# Reviewing a nanobody interface on the Prp protease of Mageeibacillus indolicus

The target is the ribosomal processing cysteine protease Prp from Mageeibacillus indolicus; the sequence used may be only one domain of it. Prp enzymes are known for trimming the front extension from a protein of the large ribosomal subunit. The binder is a nanobody of 114 residues. Every structure and every outcome described here was computed, and nothing was measured, so whether any of these designs really binds is unknown.

Target sequence: MITVTFHSLAAESQLNGFSLVGHAGYAKPGQPDIVCAALTALSTGTIGTLQDILQVPIAYEVEDGNIACMVRTDGLDAGKLHDVDLILRSLQLAVQQIELSYGDEYVKIN

Starting binder sequence: QVQLVESGGGLVQAGGSLRLSCAASGSTDSSFLTGWYRQAPGKQRELVAAIFVSGFIDYADSVKGRFTLSRDNAKNTVYLQMNSLKPEDTAVYYCNVVSEEQYWGQGTQVTVSS

This is the structural model for those sequences.
Amino acid sequence: MITVTFHSLAAESQLNGFSLVGHAGYAKPGQPDIVCAALTALSTGTIGTLQDILQVPIAYEVEDGNIACMVRTDGLDAGKLHDVDLILRSLQLAVQQIELSYGDEYVKIN
Amino acid sequence: QVQLVESGGGLVQAGGSLRLSCAASGSTDSSFLTGWYRQAPGKQRELVAAIFVSGFIDYADSVKGRFTLSRDNAKNTVYLQMNSLKPEDTAVYYCNVVSEEQYWGQGTQVTVSS
């Protein structure tokens, strides 16, 4: 199972990051896992959008069974924080659709 | 259920040092990210420093070189060593742990006088 957690600056606040931890376990060992592949593409695409398109400072790691991203929020104006939140909520929606399509035994969003 | 206990805040003169502690207790779920945020009056809460699963540590540009985040896994505690403090570091500092959910401490006040 992949556990997906979105980070906010405070309770019910703007999103500033995300974590994906674990493996879906959808495919048999040694075979391509289409659920893991989908989440990797969405999450690394989101990292690329934040870094290369919006050009906000981020820190991230991309490892087998661990993808995490945090936006460095000091010095960002309200417009940039709004755009970060929108991009992360778009990822959140996409992950919710994957959870609905494959079931929460493979992907669990919190 | 994770409970976070913060300590180490206080009043200090500019150029001084403080060490914040955040002890986590309760459920033994592994954390995905652990760190500190801060919020000055009238401002939005901002990331100060965070440690990733790999042990990689990221710092906000405003604190890099002055603050050091460290972790004691045996005590399930993270520390924020704050050196060369400036009045603009004055804020409430919040411990943050991300696992299956995001957990916050109650906050500890840091006040830096000139």

Both chains are numbered sequentially from their first residue, so the nanobody positions do not follow an antibody numbering scheme.

## The site

The site is mostly the face of a sheet. Target residues A59, A68 and M70 give it a greasy centre, with T3, T5, H7, S19 and V21 on neighbouring strands. Polar and charged groups surround this: E61, E63 and N66 on one side, R72 and D74 on another, and S8, L9 and N110 in loops.

In the starting binder, F52 in CDR2 lay over A59, Y60, E61, A68 and M70. CDR1 contributed F32 and L33, CDR3 contributed V98 through Q102, and several framework residues touched the loops around L9 and D74.

## The end of CDR2, beside R72

The first variant carried D to T at position 58 and Y to T at position 59, both late in CDR2. Binder D58 rested on target A59 and formed a salt bridge with R72, while Y59 only came near R72. For this double variant, the interface with the target was predicted to bind worse, and the starting design remained the running best. T58 still sat against A59 but had no charge to offer R72. T59 gained a hydrogen bond from its backbone to R72, which evidently did not compensate. The lost salt bridge is the likeliest reason, though the two replacements were not separated.

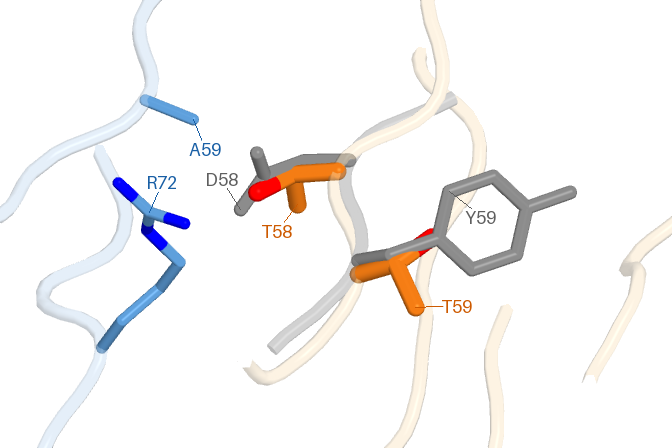
D to T at position 58 and Y to T at position 59, near target residues A59 and R72; old side chains are gray, new ones orange and target residues blue. In every panel, a dashed line is a polar contact in that particular model; the discussion ignores those that don't recur across predictions.

## CDR1 and CDR3 over the outer strands

The next variant paired F to S at position 32 in CDR1 with V to I at position 98 in CDR3. F32 had covered target residues T3, S19 and V21; V98 had nestled against T5 and H7. The binder bearing both replacements was predicted to engage the target more tightly than the running best did, and it became the new running best. S32 now made a hydrogen bond to S19, and I98 kept its predecessor's two neighbours. Nearby, L33 moved its contact from M70 to A68, and D58 reached M70 as well. Y37 and Q44 each lost a contact in the framework. A small polar residue suits the hydroxyl of S19, and isoleucine is a slightly fuller greasy side chain than valine, but the gain cannot be divided between them.

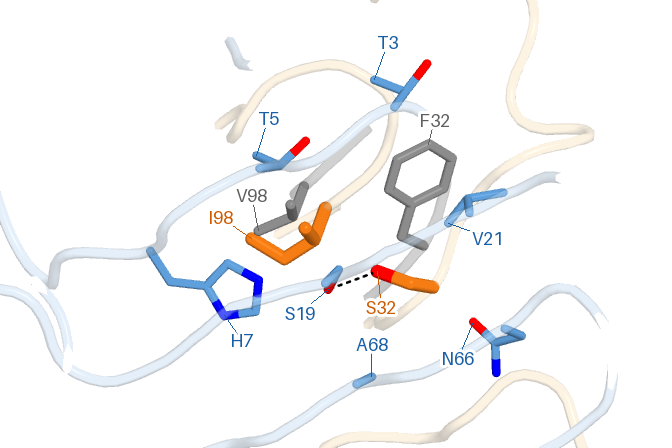
F to S at position 32 and V to I at position 98, with target residues T3, T5, H7, S19, V21, N66 and A68.

## The middle of CDR2 and its neighbours

F to P at position 52 came with F to L at position 56. F52 was the broadest contact in the binder, spanning A59, Y60, E61, A68 and M70 on the target; F56 was only marginally near A59. In the event of these two replacements, predicted affinity for the target would probably decrease, and by a large margin, so the running best stood. The model gave no placement reliable enough to read contacts from. Proline is smaller than phenylalanine and has no aromatic ring, so it probably could not cover the same greasy surface, although the change at 56 may have contributed.

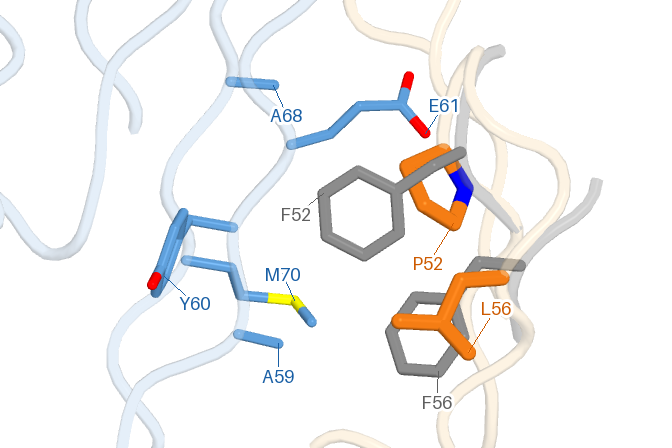
F to P at position 52 and F to L at position 56, laid onto the earlier design's pose, with target residues A59, Y60, E61, A68 and M70.

S to L at position 30 was then tried with V to Y at position 53. S30 sat loosely near target V21. V53 made a backbone hydrogen bond to E61 and rested against N66. For this variant, the interface with the target was predicted to bind no differently, and the running best was kept. Y53 preserved both of the valine's contacts, while L30 found no lasting partner. The unchanged contacts at 53 fit the flat result, and suggest that an aromatic side chain could be accommodated there.

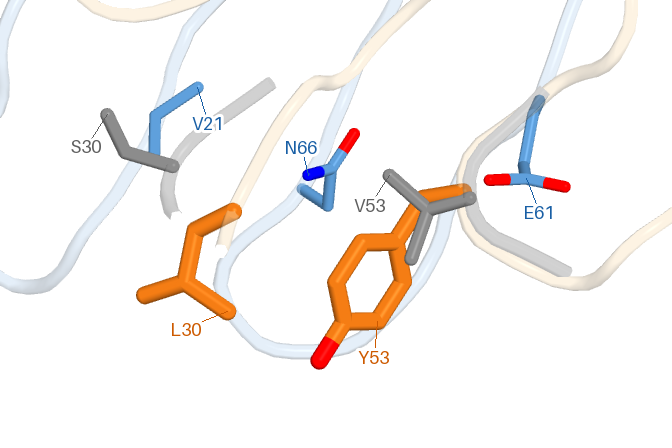
S to L at position 30 and V to Y at position 53, with target residues V21, E61 and N66.

Position 30 changed again, S to T, alongside L to P at position 33. L33 lay against target A68; S30 still had only its loose approach to V21. The binder bearing these replacements was predicted to engage the target far less tightly than the running best did, and it was not carried forward. P33 came no closer than the edge of N66, and T30 had no steady contact. The damage spread: S32 lost its hydrogen bond to S19, and both L47 and A50 came away from M70. Proline offers less greasy bulk than leucine and stiffens the chain, which probably explains much of this, with the share due to position 30 unknown.

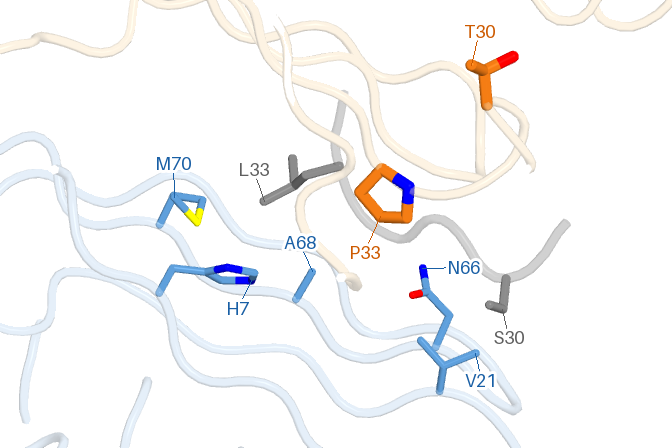
S to T at position 30 and L to P at position 33, with target residues H7, V21, N66, A68 and M70.

The following variant combined F to M at position 52 with I to H at position 98. F52 still covered its five target residues, and I98 sat against T5 and H7. In the event of this pair, predicted affinity would probably decrease sharply, and the running best was retained. Again there was no dependable pose, so the contacts cannot say which replacement did the harm. Methionine is greasy but lacks the aromatic ring, and histidine is more polar than isoleucine; either could plausibly have cost binding.

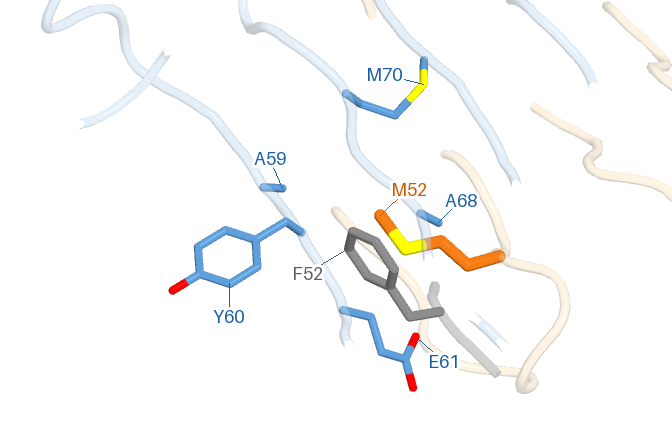
F to M at position 52, with target residues A59, Y60, E61, A68 and M70.

L to I at position 33 was paired with V to R at position 53. The leucine touched target A68; the valine had its backbone hydrogen bond to E61 and its contact with N66. For this variant, the interface was predicted to bind the target about as well as before, so nothing was carried forward. I33 stayed on A68, and R53 kept both contacts of the valine. Isoleucine matches leucine in size and greasiness, which probably made it an acceptable substitute.

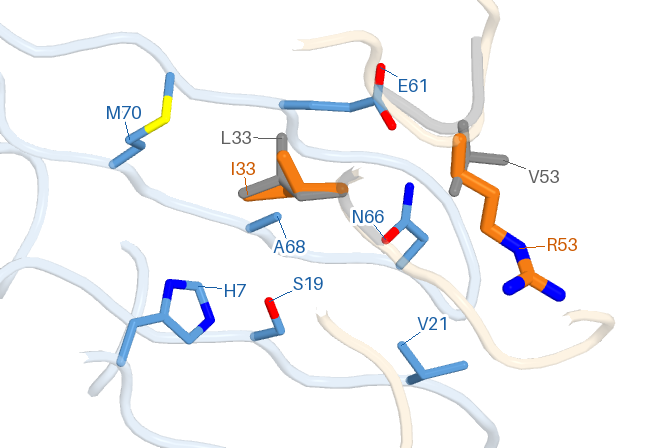
L to I at position 33 and V to R at position 53, with target residues H7, S19, V21, E61, N66, A68 and M70.

## Around R72 and the greasy patch

Y to F at position 59 accompanied I to L at position 98. In the running best, Y59 made a backbone hydrogen bond to target R72, and I98 rested on T5 and H7. The binder bearing these replacements was predicted to engage the target much less tightly than the running best did, and it was set aside. F59 was left only near R72. L98 kept T5 and H7 and added F18 and S19, while S32 exchanged S19 for N66 and L33 exchanged A68 for M70. L47 lost M70, and Y37 gained H7. Contacts were both won and lost, and they do not account for so large a drop.

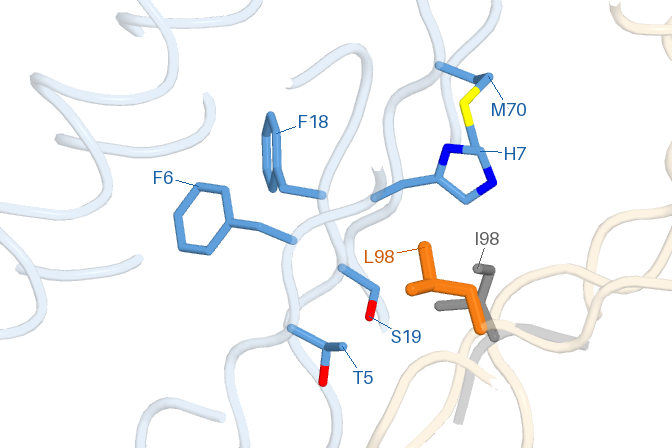
I to L at position 98, with target residues T5, F6, H7, F18, S19 and M70.

L to D at position 33 was tested with D to E at position 58. L33 lay on target A68, while D58 touched A59 and M70 and held its salt bridge with R72. In the event of this pair, predicted affinity would probably fall a long way, and the running best stayed in place. No trustworthy pose was produced. Glutamate keeps the negative charge at 58, so the more likely culprit is the charged aspartate facing a greasy patch at 33, but the extra length of glutamate was never tested alone.

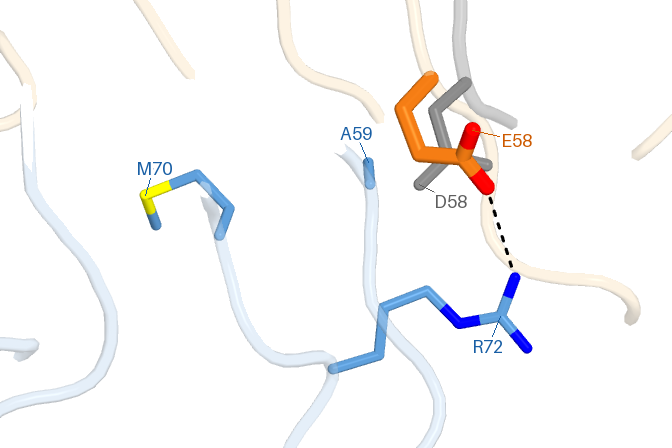
D to E at position 58, with target residues A59, M70 and R72.

D to W at position 58 came with Y to D at position 59, which moved the acidic group one residue along. D58 had its contacts with target A59 and M70 and its salt bridge with R72; Y59 had its backbone hydrogen bond to R72. For this variant, the interface with the target was predicted to bind far worse, and the running best was unchanged. D59 did form a salt bridge with R72 and kept the backbone bond. W58 lay on M70 and R72, and its side chain made a hydrogen bond to the backbone of V71. Yet the whole binder shifted, and contacts from Y37 to L9 and L47 to M70 disappeared. The bulk of tryptophan probably did not fit the original arrangement.

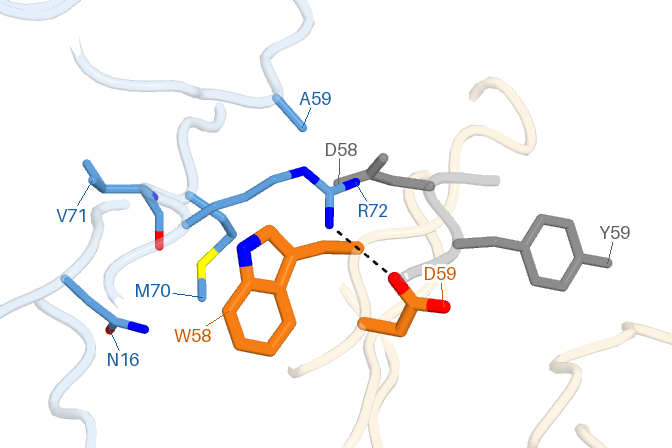
D to W at position 58 and Y to D at position 59, with target residues N16, A59, M70, V71 and R72.

## CDR1 and the N66 side

S to T at position 32 was combined with E to T at position 101. S32 made its hydrogen bond to target S19, and E101 lay loosely near T5 and N110. The binder bearing both was predicted to engage the target about as tightly as the running best did, and it did not replace it. T32 kept the hydrogen bond and added contact with S19 and V21, while T101 remained only near T5. Threonine retains serine's hydroxyl, which probably explains why position 32 tolerated it.

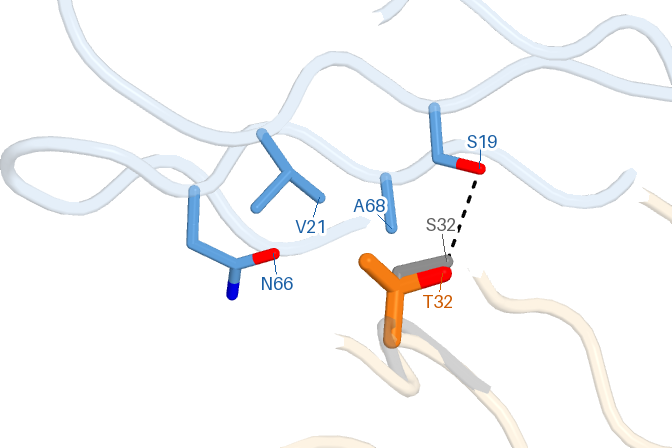
S to T at position 32, with target residues S19, V21, N66 and A68.

S to F at position 31 was joined by V to R at position 53, the latter seen earlier in other company. S31 had no steady contact with the target; V53 had its backbone bond to E61 and its contact with N66. In the event of this pair, predicted affinity for the target would probably increase, and the variant became the new running best. F31 also lacked a steady contact. R53 kept what the valine had, and its side chain added a hydrogen bond to the backbone of G65. S32 now bonded to N66 as well as S19, and L33 reached M70 as well as A68. The long, polar arginine probably helped at this rim, but the same replacement had changed little when paired with isoleucine at 33, so the credit remains shared.

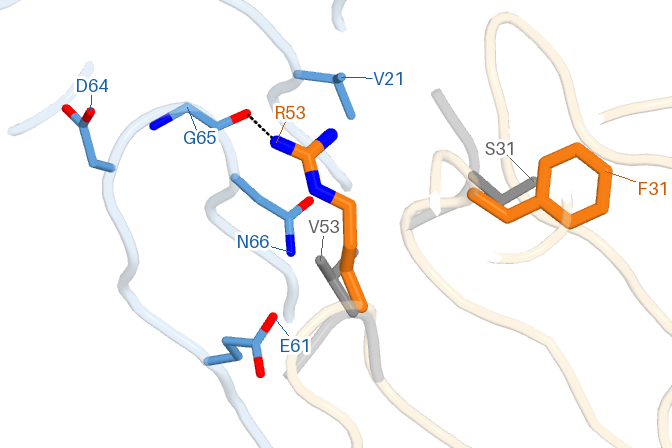
S to F at position 31 and V to R at position 53, with target residues V21, E61, D64, G65 and N66.

## CDR3 and the loops it meets

I to Q at position 98 was paired with E to Q at position 100. I98 rested on target T5 and H7, and the backbone of E100 made hydrogen bonds to T5 and N110. For this variant, the interface was predicted to bind far worse, and the running best held. Q98 kept H7, adding a hydrogen bond to it, but lost T5. Q100 retained its backbone bonds and touched T3. Elsewhere, S32 lost S19 and F52 lost M70. Polar glutamine is probably a poor match for a spot that a greasy side chain had filled.

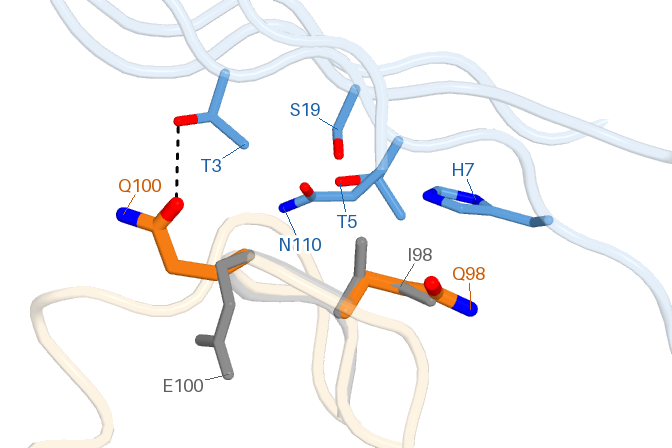
I to Q at position 98 and E to Q at position 100, with target residues T3, T5, H7, S19 and N110.

R to H at position 53 was tried with Q to T at position 102. R53 had its bonds to target E61 and G65 and its contact with N66; Q102 touched H7 and made a side-chain hydrogen bond to the backbone of S8. The binder bearing these replacements was predicted to engage the target far less tightly than the running best did, and it was dropped. H53 kept only N66, and T102 merely approached T5 and F6. Both new side chains are shorter than the old ones, which probably left G65 and S8 out of reach.

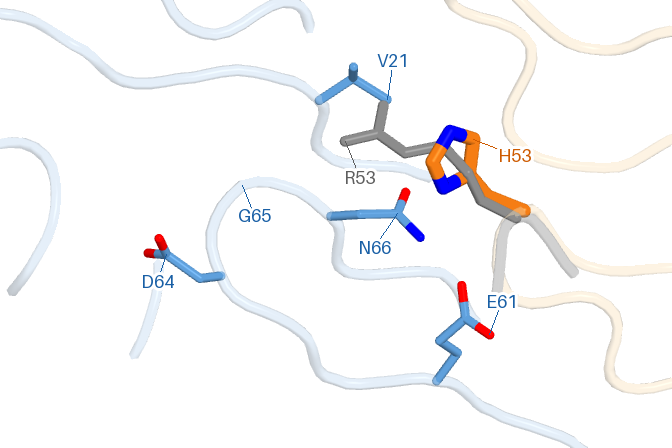
R to H at position 53, with target residues V21, E61, D64, G65 and N66.

## CDR1 and CDR2 across the sheet

S to M at position 32 came with D to M at position 58. S32 made hydrogen bonds to target S19 and N66, and D58 had its salt bridge with R72 plus contacts with A59 and M70. In the event of this pair, predicted affinity would probably drop steeply, and the running best was kept. M32 lay against S19, V21 and N66, and M58 against A59, M70 and R72. L33 lost A68, and F52 lost M70. Methionine can neither replace the serine's hydrogen bonds nor pair with the charge on R72, a likely reason for the fall.

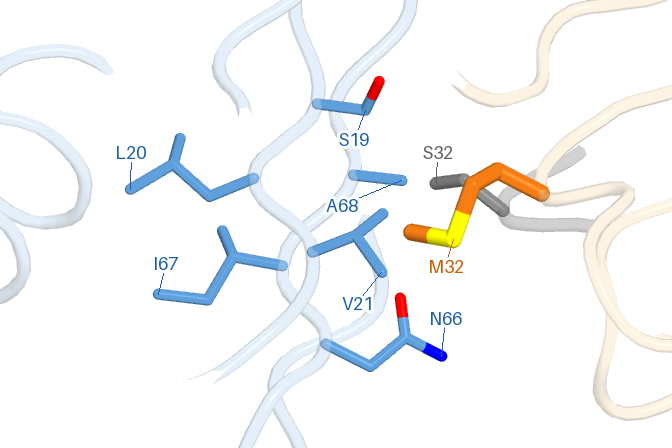
S to M at position 32, with target residues S19, L20, V21, N66, I67 and A68.

R to D at position 53 was combined with F to I at position 56. R53 held its bonds to target E61 and G65 and its contact with N66; F56 was only near E61. For this variant, the interface with the target was predicted to bind worse, and the running best was not displaced. D53 made a hydrogen bond to N66 but lost E61 and G65, and I56 stayed marginal. S32 lost N66, while L33 and F52 both lost M70. A negative charge close to the acidic E61 and E63 was probably unwelcome.

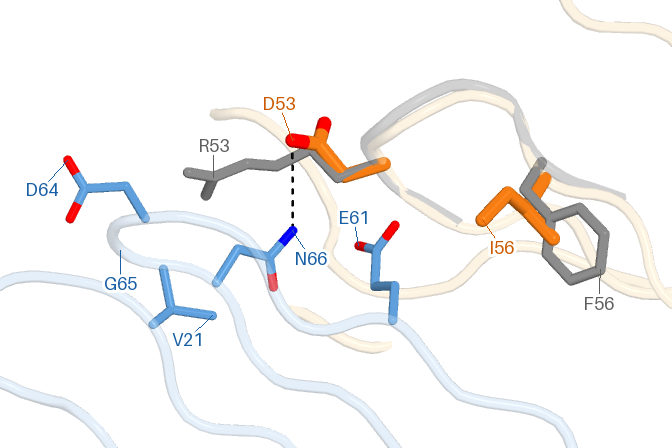
R to D at position 53 and F to I at position 56, with target residues V21, E61, D64, G65 and N66.

D to S at position 58 was paired with Q to Y at position 102. D58 had its R72 salt bridge and its contacts with A59 and M70; Q102 touched target H7 and bonded to the backbone of S8. The binder bearing both was predicted to engage the target far less tightly than the running best did, so it went no further. Y102 kept the S8 bond and H7 and added T5, but S58 had only glancing contact with its old partners. L33 lost both A68 and M70. With position 102 still well connected, the missing charge at 58 is the likelier cause, though not an isolated one.

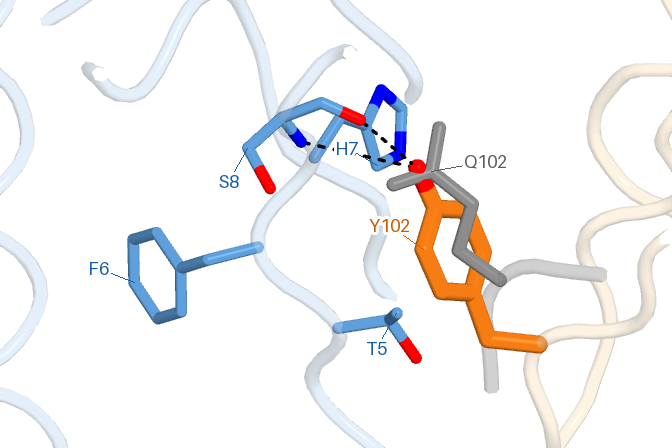
Q to Y at position 102, with target residues T5, F6, H7 and S8.

A to G at position 50 accompanied F to Y at position 52. A50 sat on target M70, and F52 covered A59, Y60, E61, A68 and M70. In the event of this pair, predicted affinity would probably decrease, and the running best remained. G50 had no steady contact. Y52 kept four of its five neighbours and gained a side-chain hydrogen bond to the backbone of A59, but lost M70. D58 also lost M70, while Y37 gained it. Less greasy cover over M70 is a reasonable explanation.

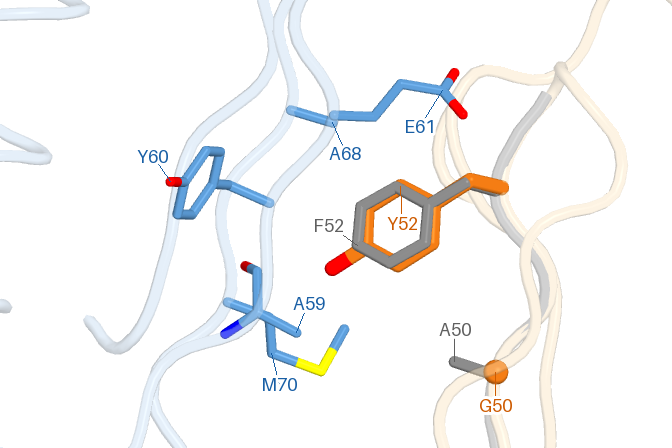
A to G at position 50 and F to Y at position 52, with target residues A59, Y60, E61, A68 and M70.

L to Y at position 33 was tested with E to K at position 101. L33 touched target A68 and M70, and E101 rested on N110. For this variant, the interface with the target was predicted to bind worse, and the running best was again retained. Y33 kept M70 but lost A68, and K101 had only a loose approach to T5. S32 lost S19, and A50 and F52 lost M70. Tyrosine is larger and more polar than leucine, and probably disturbed the packing around it.

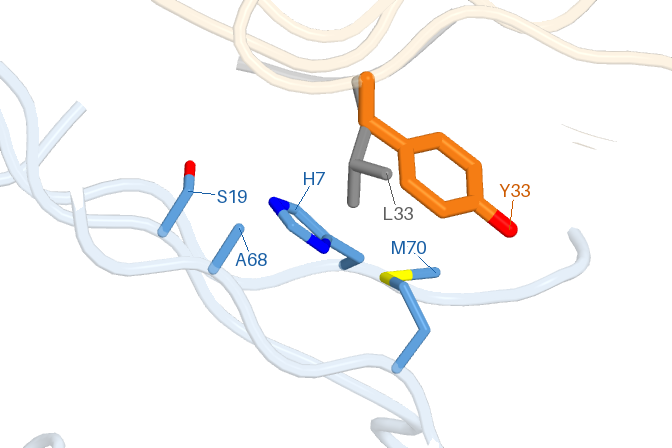
L to Y at position 33, with target residues H7, S19, A68 and M70.

## The best design

The overall best was the variant that introduced F31 and R53 on top of S32 and I98. It differs from the start at those four positions and was predicted to bind better than the start, with a confidently modelled interface.

Best binder sequence: QVQLVESGGGLVQAGGSLRLSCAASGSTDSFSLTGWYRQAPGKQRELVAAIFRSGFIDYADSVKGRFTLSRDNAKNTVYLQMNSLKPEDTAVYYCNVISEEQYWGQGTQVTVSS

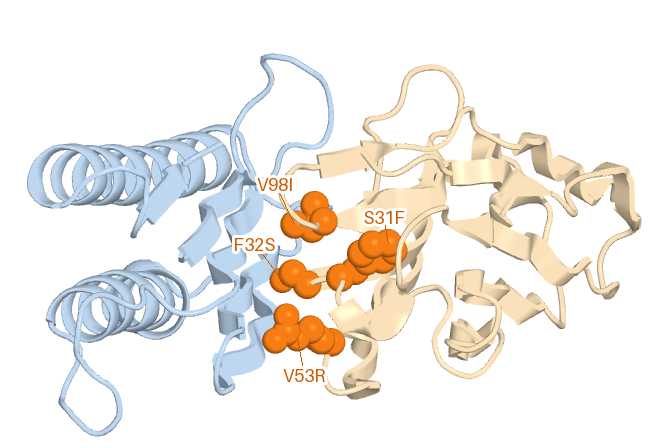
The whole complex of the best design, with the target in pale blue, the binder in pale orange and the side chains that differ from the start as orange spheres.

## What this target wants from a binder

The predictions favor a greasy core in the binder over target A59, A68 and M70. Phenylalanine at 52 is its centre: proline, methionine and tyrosine all accompanied losses, the tyrosine a smaller one. Position 33 favors a branched greasy side chain. Leucine and isoleucine served about equally, whereas proline, aspartate and tyrosine went with weaker predictions.

Position 58 favors aspartate, facing R72. Threonine, serine, methionine, tryptophan and even glutamate all coincided with losses, though always beside a second replacement. Position 98 favors isoleucine against T5 and H7; histidine, leucine and glutamine all appeared in much weaker variants, so greasiness alone may not be enough.

Position 32 favors a small hydroxyl-bearing residue near S19 and N66: serine or threonine, rather than methionine. Position 53 is more permissive. Valine, tyrosine and arginine were all compatible with good predictions, and arginine adds a bond to G65, while aspartate and histidine are best avoided. Glutamine at 102 is worth keeping for S8 and H7, though both of its replacements were tested in mixed company.

Most replacements were made in pairs, so these preferences are inferences. Single replacements at 58, 98 and 102 would sharpen them most, and only a binding experiment could confirm them.